# Tuning an antibody against ferrous iron transport protein A

The target is ferrous iron transport protein A from Bacillota: MSTQFLNTLRVGESGVVAHVAGERAMCRRLFDLGLVPGTTVTCTAVSPAGDPAAYLIRGAVIALRGRDAAGVRLAEEVWA

The starting antibody Fv, numbered sequentially along each chain (H: for heavy, L: for light, no prefix for the target), is: VH: QITLKESGPTLVKPTQTLTLTCTVSGFSLTDDNVHWIRQPPGKALEWLGVINYGGRVAYNAAFMSRLTITKDNSKNQVVLTMNNMDPVDTATYYCARTDSDVGALDYWGQGTLVTVSS VL: DIQMTQSPSSLSASVGDRVTITCKASQDILNILAWYQQKPGKAPKLLIYDASSRFTGVPDRFSGSGYGTDFTFTISSLQPEDIATYFCQQYLLSPYTFGQGTKLEIK

This is the structural model for those sequences.
């Protein structure tokens, strides 16, 4: 089965957070932004180089660098 | 240390094709992205396009019909090709890097002035 | 395309002065804004990214702030070596776009 990460979402695609990995401080910041297991996220914009990208998370739009988004694993089902 | 350097002809005649090479050192083209930006004399910077770490390209729509950006990861080279040059294309041409940490254009080449004239 | 409008287009200040330059984006770009310094005949140098983060090696007299469409760049105490043109740039949406620049001179 393919593994989906937040940074693999294309503009308009949504997924559900399954797991957040990385350094403790970074994980804490991502949790504070609402990136916790079970949260739906939608990619709303992607920079021309593919990084950074903007995501809708619990009603707020935030930008993440690709390295931070790559630490967020999604459930297998991704939808538009 | 991270470096980028532009090389190629400095004088081009109208209608000819410009080819510039960006040679990079201190980072891998499989990790980071390289952009082409130009600056006409006395004017603002204009972004031309990017080739990302994975080889995907994006172009400024204003130049899209005339531009090709390619790379050779093993040679540490990124190549800009721009067709049908015109005197208004006279500018200093830069290559510059972005990575996933900073995201902005953190290291730039010194630039090369390309003059398009009869 | 996202238009980046800087103010002022030029300014003159004394060594030790606090200098403020503003940048307005025509659309919401979140915090995805950078500031560059360019001296005559040289490539731009990155100073600030993500609106407020200083790039490696940049003196702490340089700072930035803002979110959305309105951004500010500040030099807290102007030094002689700060004579340059300063540009803002958005990197959220294609194409990347730059401000027209602010030329800074020392009195």
């Amino acid at each position: 089965m393919s593994t989906q990460f937040l940074n693999t979402l294309r503009v308009g695609e949504s997924g559900v957070v399954a797991h957040v990995a990385g350094e403790r401080a970074m994980c804490r910041r991502l949790f504070d932004l609402g990136l916790v297991p079970g949260t739906t996220v939608t990619c709303t914009a992607v920079s021309p180089a593919g990084d950074p990208a903007a995501y809708l998370i619990r009603g707020a739009v935030i930008a993440l660098r690709g390295r931070d988004a790559a630490g967020v694993r999604l459930a297998e089902e991704v939808w538009a | 240390q991270i470096t980028l350097k532009e090389s190629g002809p400095t004088l081009v005649k109208p209608t000819q094709t410009l080819t510039l090479t960006c040679t990079v050192s201190g980072f891998s083209l499989t990790d980071d992205n390289v952009h082409w930006i130009r600056q006409p004399p006395g004017k603002a910077l204009e972004w031309l396009g990017v080739i990302n770490y994975g080889g995907r390209v994006a172009y400024n729509a204003a130049f899209m019909s005339r531009l090709t950006i390619t790379k050779d990861n093993s040679k540490n080279q990124v190549v800009l090709t721009m067709n049908n040059m015109d005197p208004v294309d006279t500018a200093t041409y830069y290559c510059a890097r972005t990575d996933s940490d900073v995201g902005a254009l953190d290291y730039w080449g010194q630039g090369t002035l390309v003059t398009v004239s009869s | 395309d996202i238009q980046m409008t800087q103010s002022p287009s030029s300014l003159s200040a004394s060594v030790g002065d606090r200098v403020t330059i503003t940048c307005k984006a025509s659309q919401d770009i979140l915090n995805i804004l950078a500031w560059y310094q360019q001296k005559p005949g040289k490539a731009p140098k990155l100073l600030i990214y993500d609106a407020s983060s200083r790039f490696t090696g940049v003196p702490d007299r340089f700072s930035g702030s803002g979110y959305g469409t309105d951004f500010t760049f500040t030099i807290s105490s102007l030094q002689p070596e700060d004579i340059a043109t300063y540009f803002c740039q958005q990197y959220l949406l294609s194409p990347y776009t730059f401000g027209q620049g602010t030329k800074l001179e020392i009195k």

All structures and binding effects here are computed predictions, not experimental measurements.

## Candidate 1

Problem: The claim is that L:S94W is predicted to bind better than the starting design, our first reference. Agree or disagree?

Solution: Disagree; it is predicted to bind worse. L:S94, in CDR-L3, rests against P48 in a target loop. With tryptophan there, the complex has no reliable modelled arrangement, so there are no new contacts to inspect. The indole ring may simply be too large for the space beside the proline.

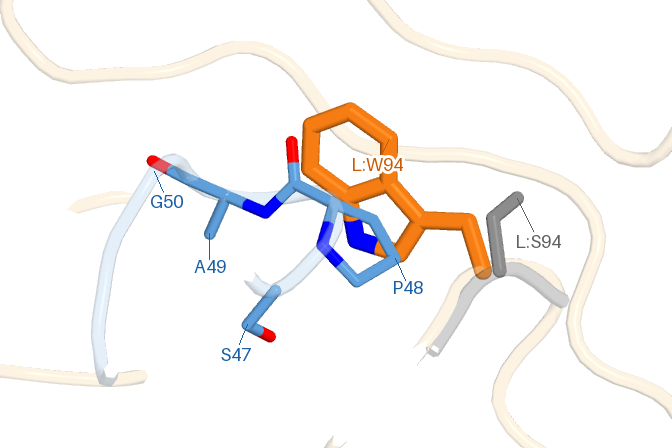
L:S94W is overlaid on the reference pose near target S47, P48 and A49, with the old side chain gray, the new one orange and the target residues blue. These views use one predicted model apiece and draw its polar contacts as dashes; a bond that most other predictions lack is treated as absent in the text.

## Candidate 2

Problem: Does the H:H35F variant gain or lose predicted affinity for the target?

Solution: It loses predicted affinity. H:H35, in CDR-H1, only grazes target A49, and the phenylalanine variant cannot be placed on the target with confidence. Phenylalanine keeps a ring but gives up histidine's polar nitrogens, which suggests that ring size or polarity matters here despite the minimal contact.

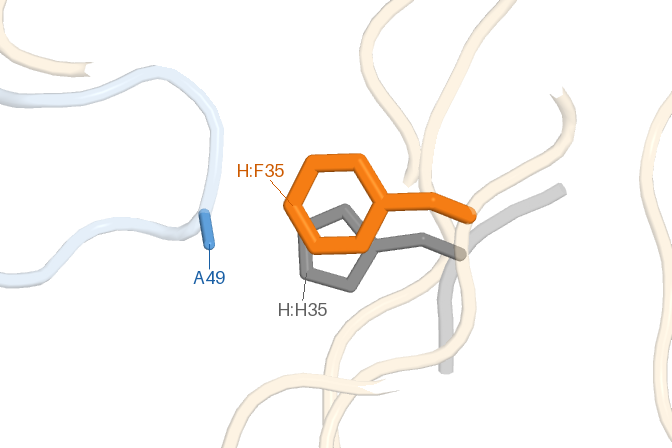
H:H35F is shown beside target A49.

## Candidate 3

Problem: What's the binding verdict on L:S94D?

Solution: Favorable, with stronger predicted binding. Aspartate lies against target P48 just as serine does, and over in CDR-H3 the backbone of H:V102 gains a hydrogen bond to target R65. Set beside the tryptophan result, this suggests that a compact polar side chain suits the position. L:S94D is carried forward in the new reference.

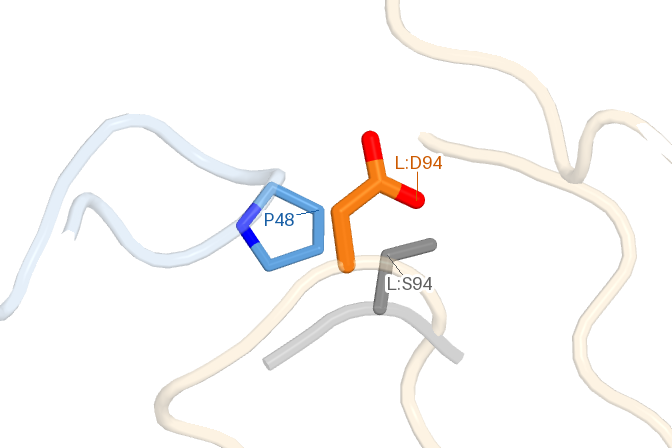
L:S94D is shown beside target P48.

## Candidate 4

Problem: Suppose someone says that L:L30A improves on the reference's predicted binding. Do you agree?

Solution: Disagree; the two are predicted to be about equal. L:L30, in CDR-L1, covers V61, I62 and A63 on a target strand, whereas the shorter alanine reaches only V61. Meanwhile L:D28 settles against V61 and L:L92 against target A54, which may make up for the lost hydrophobic contact. The reference keeps its leucine.

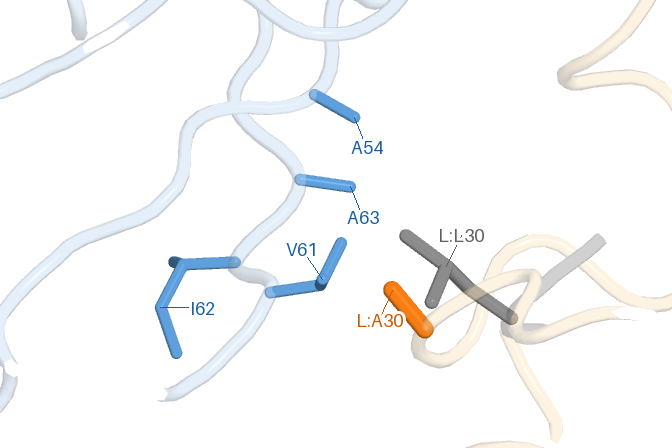
L:L30A is shown with target A54, V61, I62 and A63.

## Candidate 5

Problem: Would you expect H:T98W to gain or lose affinity?

Solution: It loses a great deal of predicted affinity. H:T98, in CDR-H3, makes only glancing contact with target A49, and the tryptophan variant yields no dependable binding geometry. A likely reading is that threonine occupies a tight space at the base of the loop, where a fused double ring cannot fit.

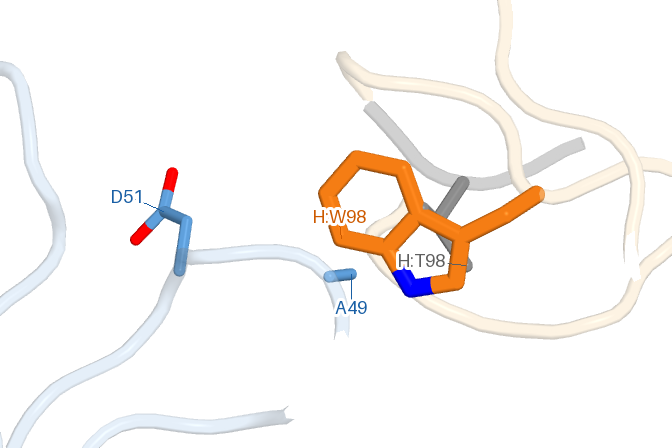
H:T98W is shown with target A49 and D51.

## Candidate 6

Problem: What's the binding verdict on H:D101S/L:Y91R?

Solution: Unfavorable, with far weaker predicted binding. H:D101, in CDR-H3, lies against target R67 and forms a salt bridge with it, while its backbone hydrogen bonds to target R65. The backbone of L:Y91, in CDR-L3, bonds to target S47. The double mutant has no trustworthy pose. Removing an acid and adding a base plausibly suits this arginine-bearing site poorly, but neither mutation can be blamed alone.

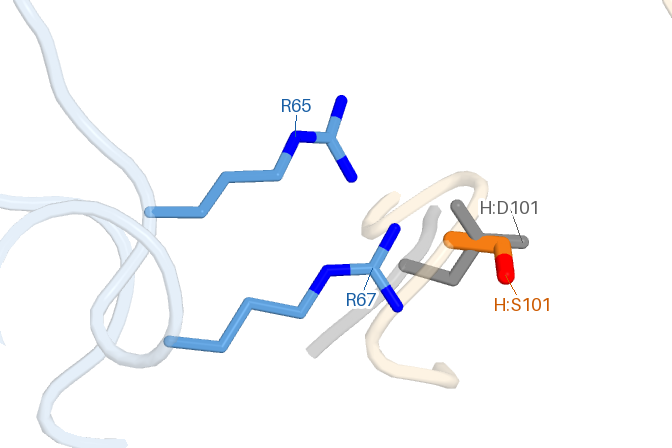
H:D101S is shown with target R65 and R67.

## Candidate 7

Problem: The claim is that H:H35Y makes a better predicted binder than the reference. Agree or disagree?

Solution: Disagree; its computed binding is worse. Tyrosine, like histidine, only brushes target A49. L:Y96 gains a hydrogen bond to the A49 backbone, but H:V50 loses its contact with target P48. Since phenylalanine also fares worse, a larger ring here may disturb how the target loop is seated, with or without a hydroxyl.

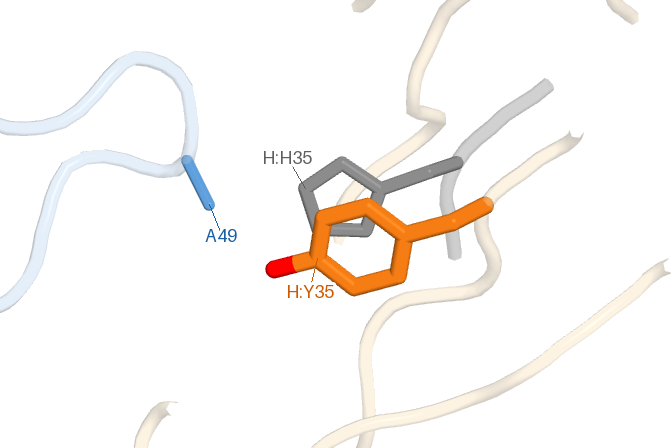
H:H35Y is shown beside target A49.

## Candidate 8

Problem: Does H:G103N gain or lose affinity in the model?

Solution: It gains predicted affinity by a large margin. H:G103, in CDR-H3, has no side chain and no persistent contact with the target. Asparagine reaches target D51 and P52, although the backbone hydrogen bond from H:V102 to target R65 disappears. The neutral amide seems to fill unused space with chemistry that suits a partly charged surface. H:G103N joins L:S94D in the reference.

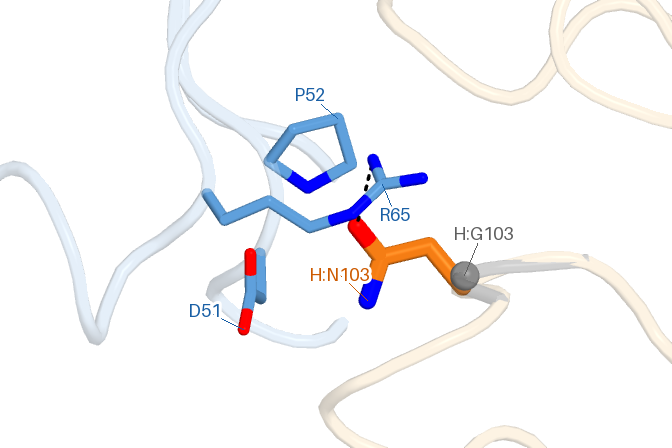
H:G103N is shown with target D51, P52 and R65.

## Candidate 9

Problem: What's the binding verdict on H:T98F?

Solution: Unfavorable, with much weaker modelled binding. Threonine just skims target A49, and replacing it with phenylalanine leaves the antibody's placement uncertain. This echoes the tryptophan result and strengthens the inference that the position has no room for an aromatic ring.

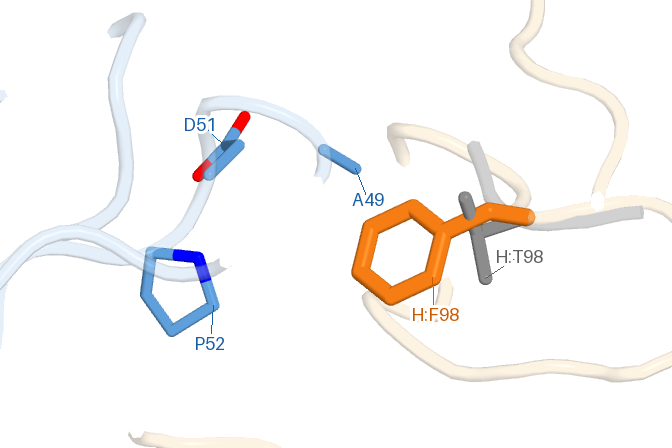
H:T98F is overlaid on the reference pose near target A49, D51 and P52.

## Candidate 10

Problem: With H:N103 now in place, the claim is that L:L30A improves predicted binding. Agree or disagree?

Solution: Disagree; predicted binding is again about equal. Leucine's packing across target V61, I62 and A63 dwindles to faint contact with V61 and A63. In exchange, L:D28 meets V61, framework residue L:Y67 hydrogen bonds to the V61 backbone, and H:V102 recovers its backbone bond to target R65. Gains and losses appear to cancel, and the reference stays as it is.

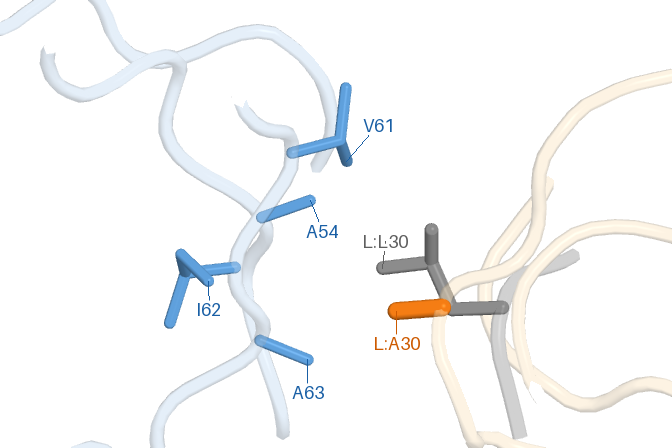
L:L30A is shown with target A54, V61, I62 and A63.

## Candidate 11

Problem: Is the L:L92V variant expected to gain or lose affinity?

Solution: It is expected to lose affinity heavily. L:L92, in CDR-L3, leans on target A45 and shares a backbone-to-backbone hydrogen bond with target S47. No convincing complex emerges with valine. Although both residues are hydrophobic, valine is shorter and branches closer to the main chain, so it may fall short of A45 or distort the loop.

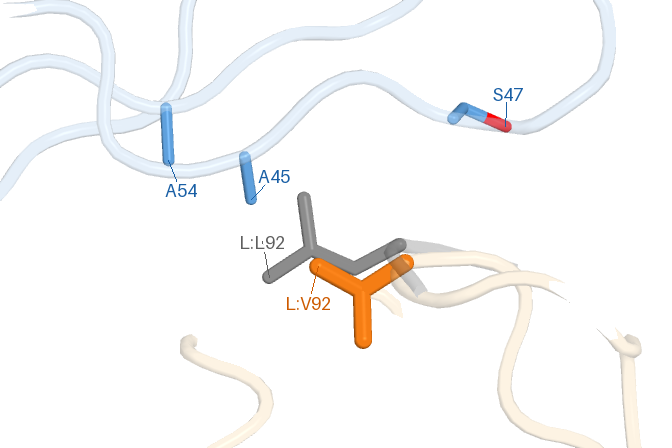
L:L92V is overlaid on the reference pose near target A45, S47 and A54.

## Candidate 12

Problem: What's the binding verdict on L:Y91F?

Solution: Unfavorable, with far weaker predicted binding. L:Y91 hydrogen bonds to target S47 through its backbone, whereas phenylalanine sits against target P52 without that bond. H:D101 loses its salt bridge to target R67, which instead meets H:T30, H:D31 and H:Y53. H:V50 also parts from target A49, and H:N103 from target D51. The whole interface appears to shift, though the contacts do not explain why removing a hydroxyl does so much.

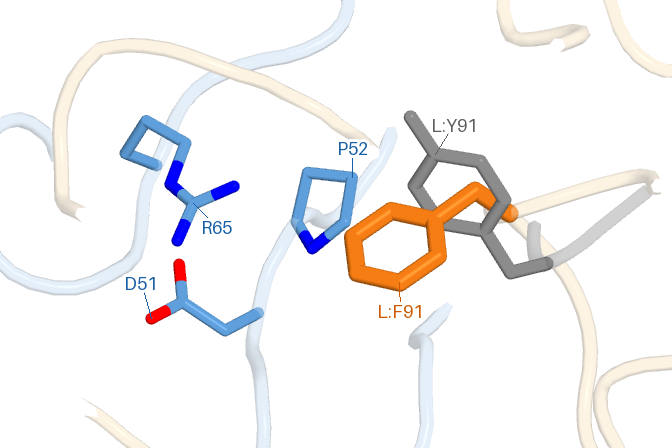
L:Y91F is shown with target D51, P52 and R65.

## Candidate 13

Problem: The claim is that H:T98S/L:L30A is predicted to bind better than the reference. Agree or disagree?

Solution: Agree, it is predicted to bind better. Serine, like threonine, hardly reaches target A49, and alanine keeps only V61 of leucine's target partners. L:D28 and L:Y67 again engage V61, and H:V102 bonds to target R65. H:N103 loses contact with target D51, and L:L92 loses its backbone bond to target S47.

Because L:L30A alone is neutral on this same reference, the gain seems to need H:T98S, either by itself or together with the alanine. A smaller residue may ease crowding, consistent with the aromatic results there. Both mutations enter the reference.

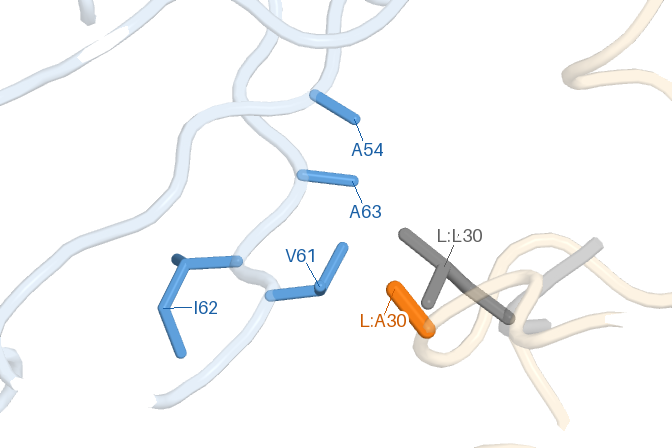
L:L30A is shown with target A54, V61, I62 and A63.

## Candidate 14

Problem: Does H:V50Y/H:N52F gain or lose predicted affinity?

Solution: Its predicted affinity drops sharply. In CDR-H2, H:V50 nestles against target P48 and A49, while H:N52 lies at the edge of contact with A49. With both made aromatic, the antibody has no well-defined position on the target. The added bulk probably crowds the target loop, though the two mutations' effects cannot be separated.

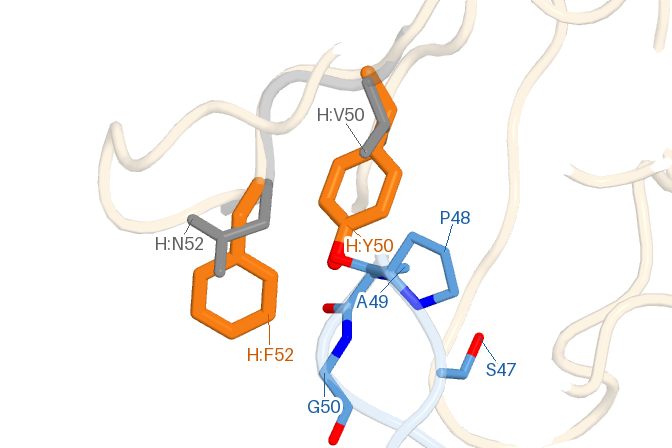
H:V50Y/H:N52F is overlaid on the reference pose near target S47, P48, A49 and G50.

## Candidate 15

Problem: What's the binding verdict on L:I32V?

Solution: Favorable, with stronger computed binding. L:I32, in CDR-L1, touches target P52 and A63, and valine, one carbon smaller, keeps only P52. The contacts alone do not explain the gain, though a trimmer side chain might let neighboring loops settle closer. L:I32V becomes part of the reference.

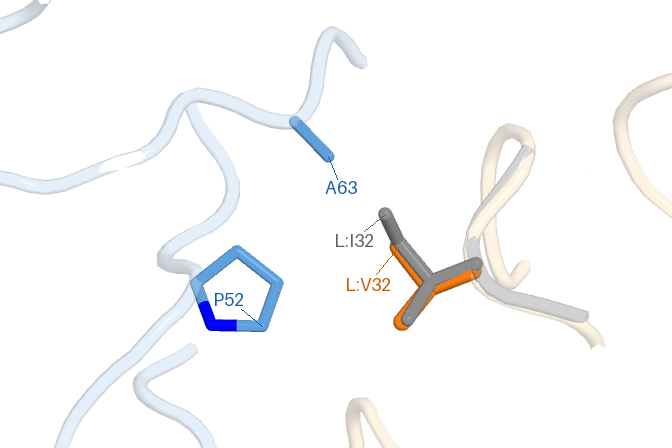
L:I32V is shown with target P52 and A63.

## Candidate 16

Problem: Suppose someone says that H:N103R beats the reference in predicted binding. Do you agree?

Solution: Disagree; it is predicted to bind worse. In this reference, H:N103 fits against target D51, P52 and R65 and hydrogen bonds to R65. Arginine keeps the packing but trades that bond for a positive charge close to R65. H:D101 gains a salt bridge to R65, while L:D50 loses its own. The backbone bonds from H:S100 to target R67 and from H:V102 to R65 also vanish. Charge repulsion plausibly unsettles this polar network.

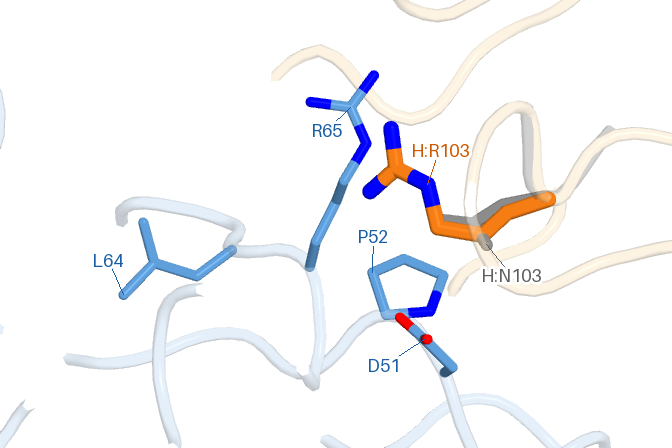
H:N103R is shown with target D51, P52, L64 and R65.

## Candidate 17

Problem: Would you expect H:V102E to gain or lose affinity?

Solution: It loses predicted affinity by a wide margin. Glutamate preserves this CDR-H3 position's backbone hydrogen bond to target R65 but forms no salt bridge with it. H:N103 stops packing against R65, and L:L92 comes away from target A45. A carboxylate without a partner may be costly to draw out of water, even with an arginine nearby.

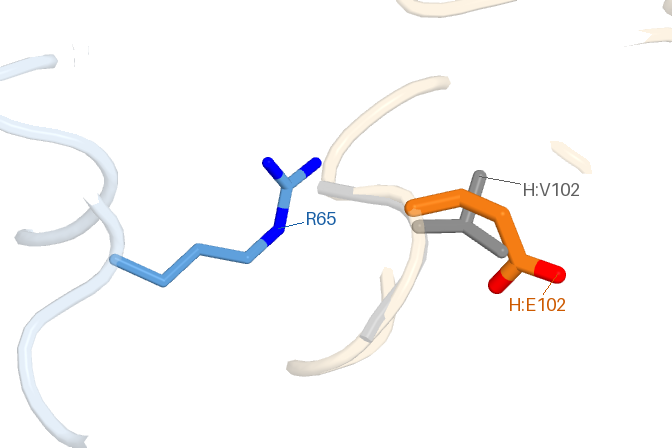
H:V102E is shown beside target R65.

## What the target wants from a binder

The best design is candidate 15, which carries H:T98S/H:G103N/L:L30A/L:I32V/L:S94D. It is predicted to bind far better than the starting antibody, and its interface is modelled with confidence.

Its sequence is: VH: QITLKESGPTLVKPTQTLTLTCTVSGFSLTDDNVHWIRQPPGKALEWLGVINYGGRVAYNAAFMSRLTITKDNSKNQVVLTMNNMDPVDTATYYCARSDSDVNALDYWGQGTLVTVSS VL: DIQMTQSPSSLSASVGDRVTITCKASQDIANVLAWYQQKPGKAPKLLIYDASSRFTGVPDRFSGSGYGTDFTFTISSLQPEDIATYFCQQYLLDPYTFGQGTKLEIK

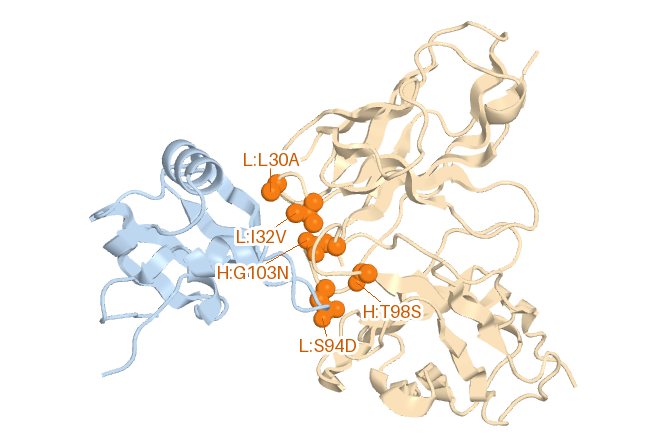
The whole final complex is shown with the target pale blue, the binder pale orange and the side chains that differ from the start as orange spheres.

Around the target loop of S47, P48 and A49, the predictions favor a close, uncrowded fit. H:W47, H:V50, H:A58, L:D94 and L:Y96 surround P48, while L:Y91 and L:Y96 hydrogen bond to S47. Compact polar side chains are preferred at H:S98 and L:D94. H:H35, L:Y91 and L:L92 are best retained, since even similar residues lower predicted affinity.

At target R65 and R67, the predictions favor backbone hydrogen bonds from CDR-H3, salt bridges from the acids L:D50 and H:D101, and a neutral amide at H:N103 that also covers target D51 and P52. In CDR-L1, small hydrophobic residues suffice, with L:V32 against P52 and L:A30 against target V61.

The predictions argue against new aromatic bulk around P48 and A49, against positive charge beside R65, and against adding an acid at H:V102 merely because a target arginine is close.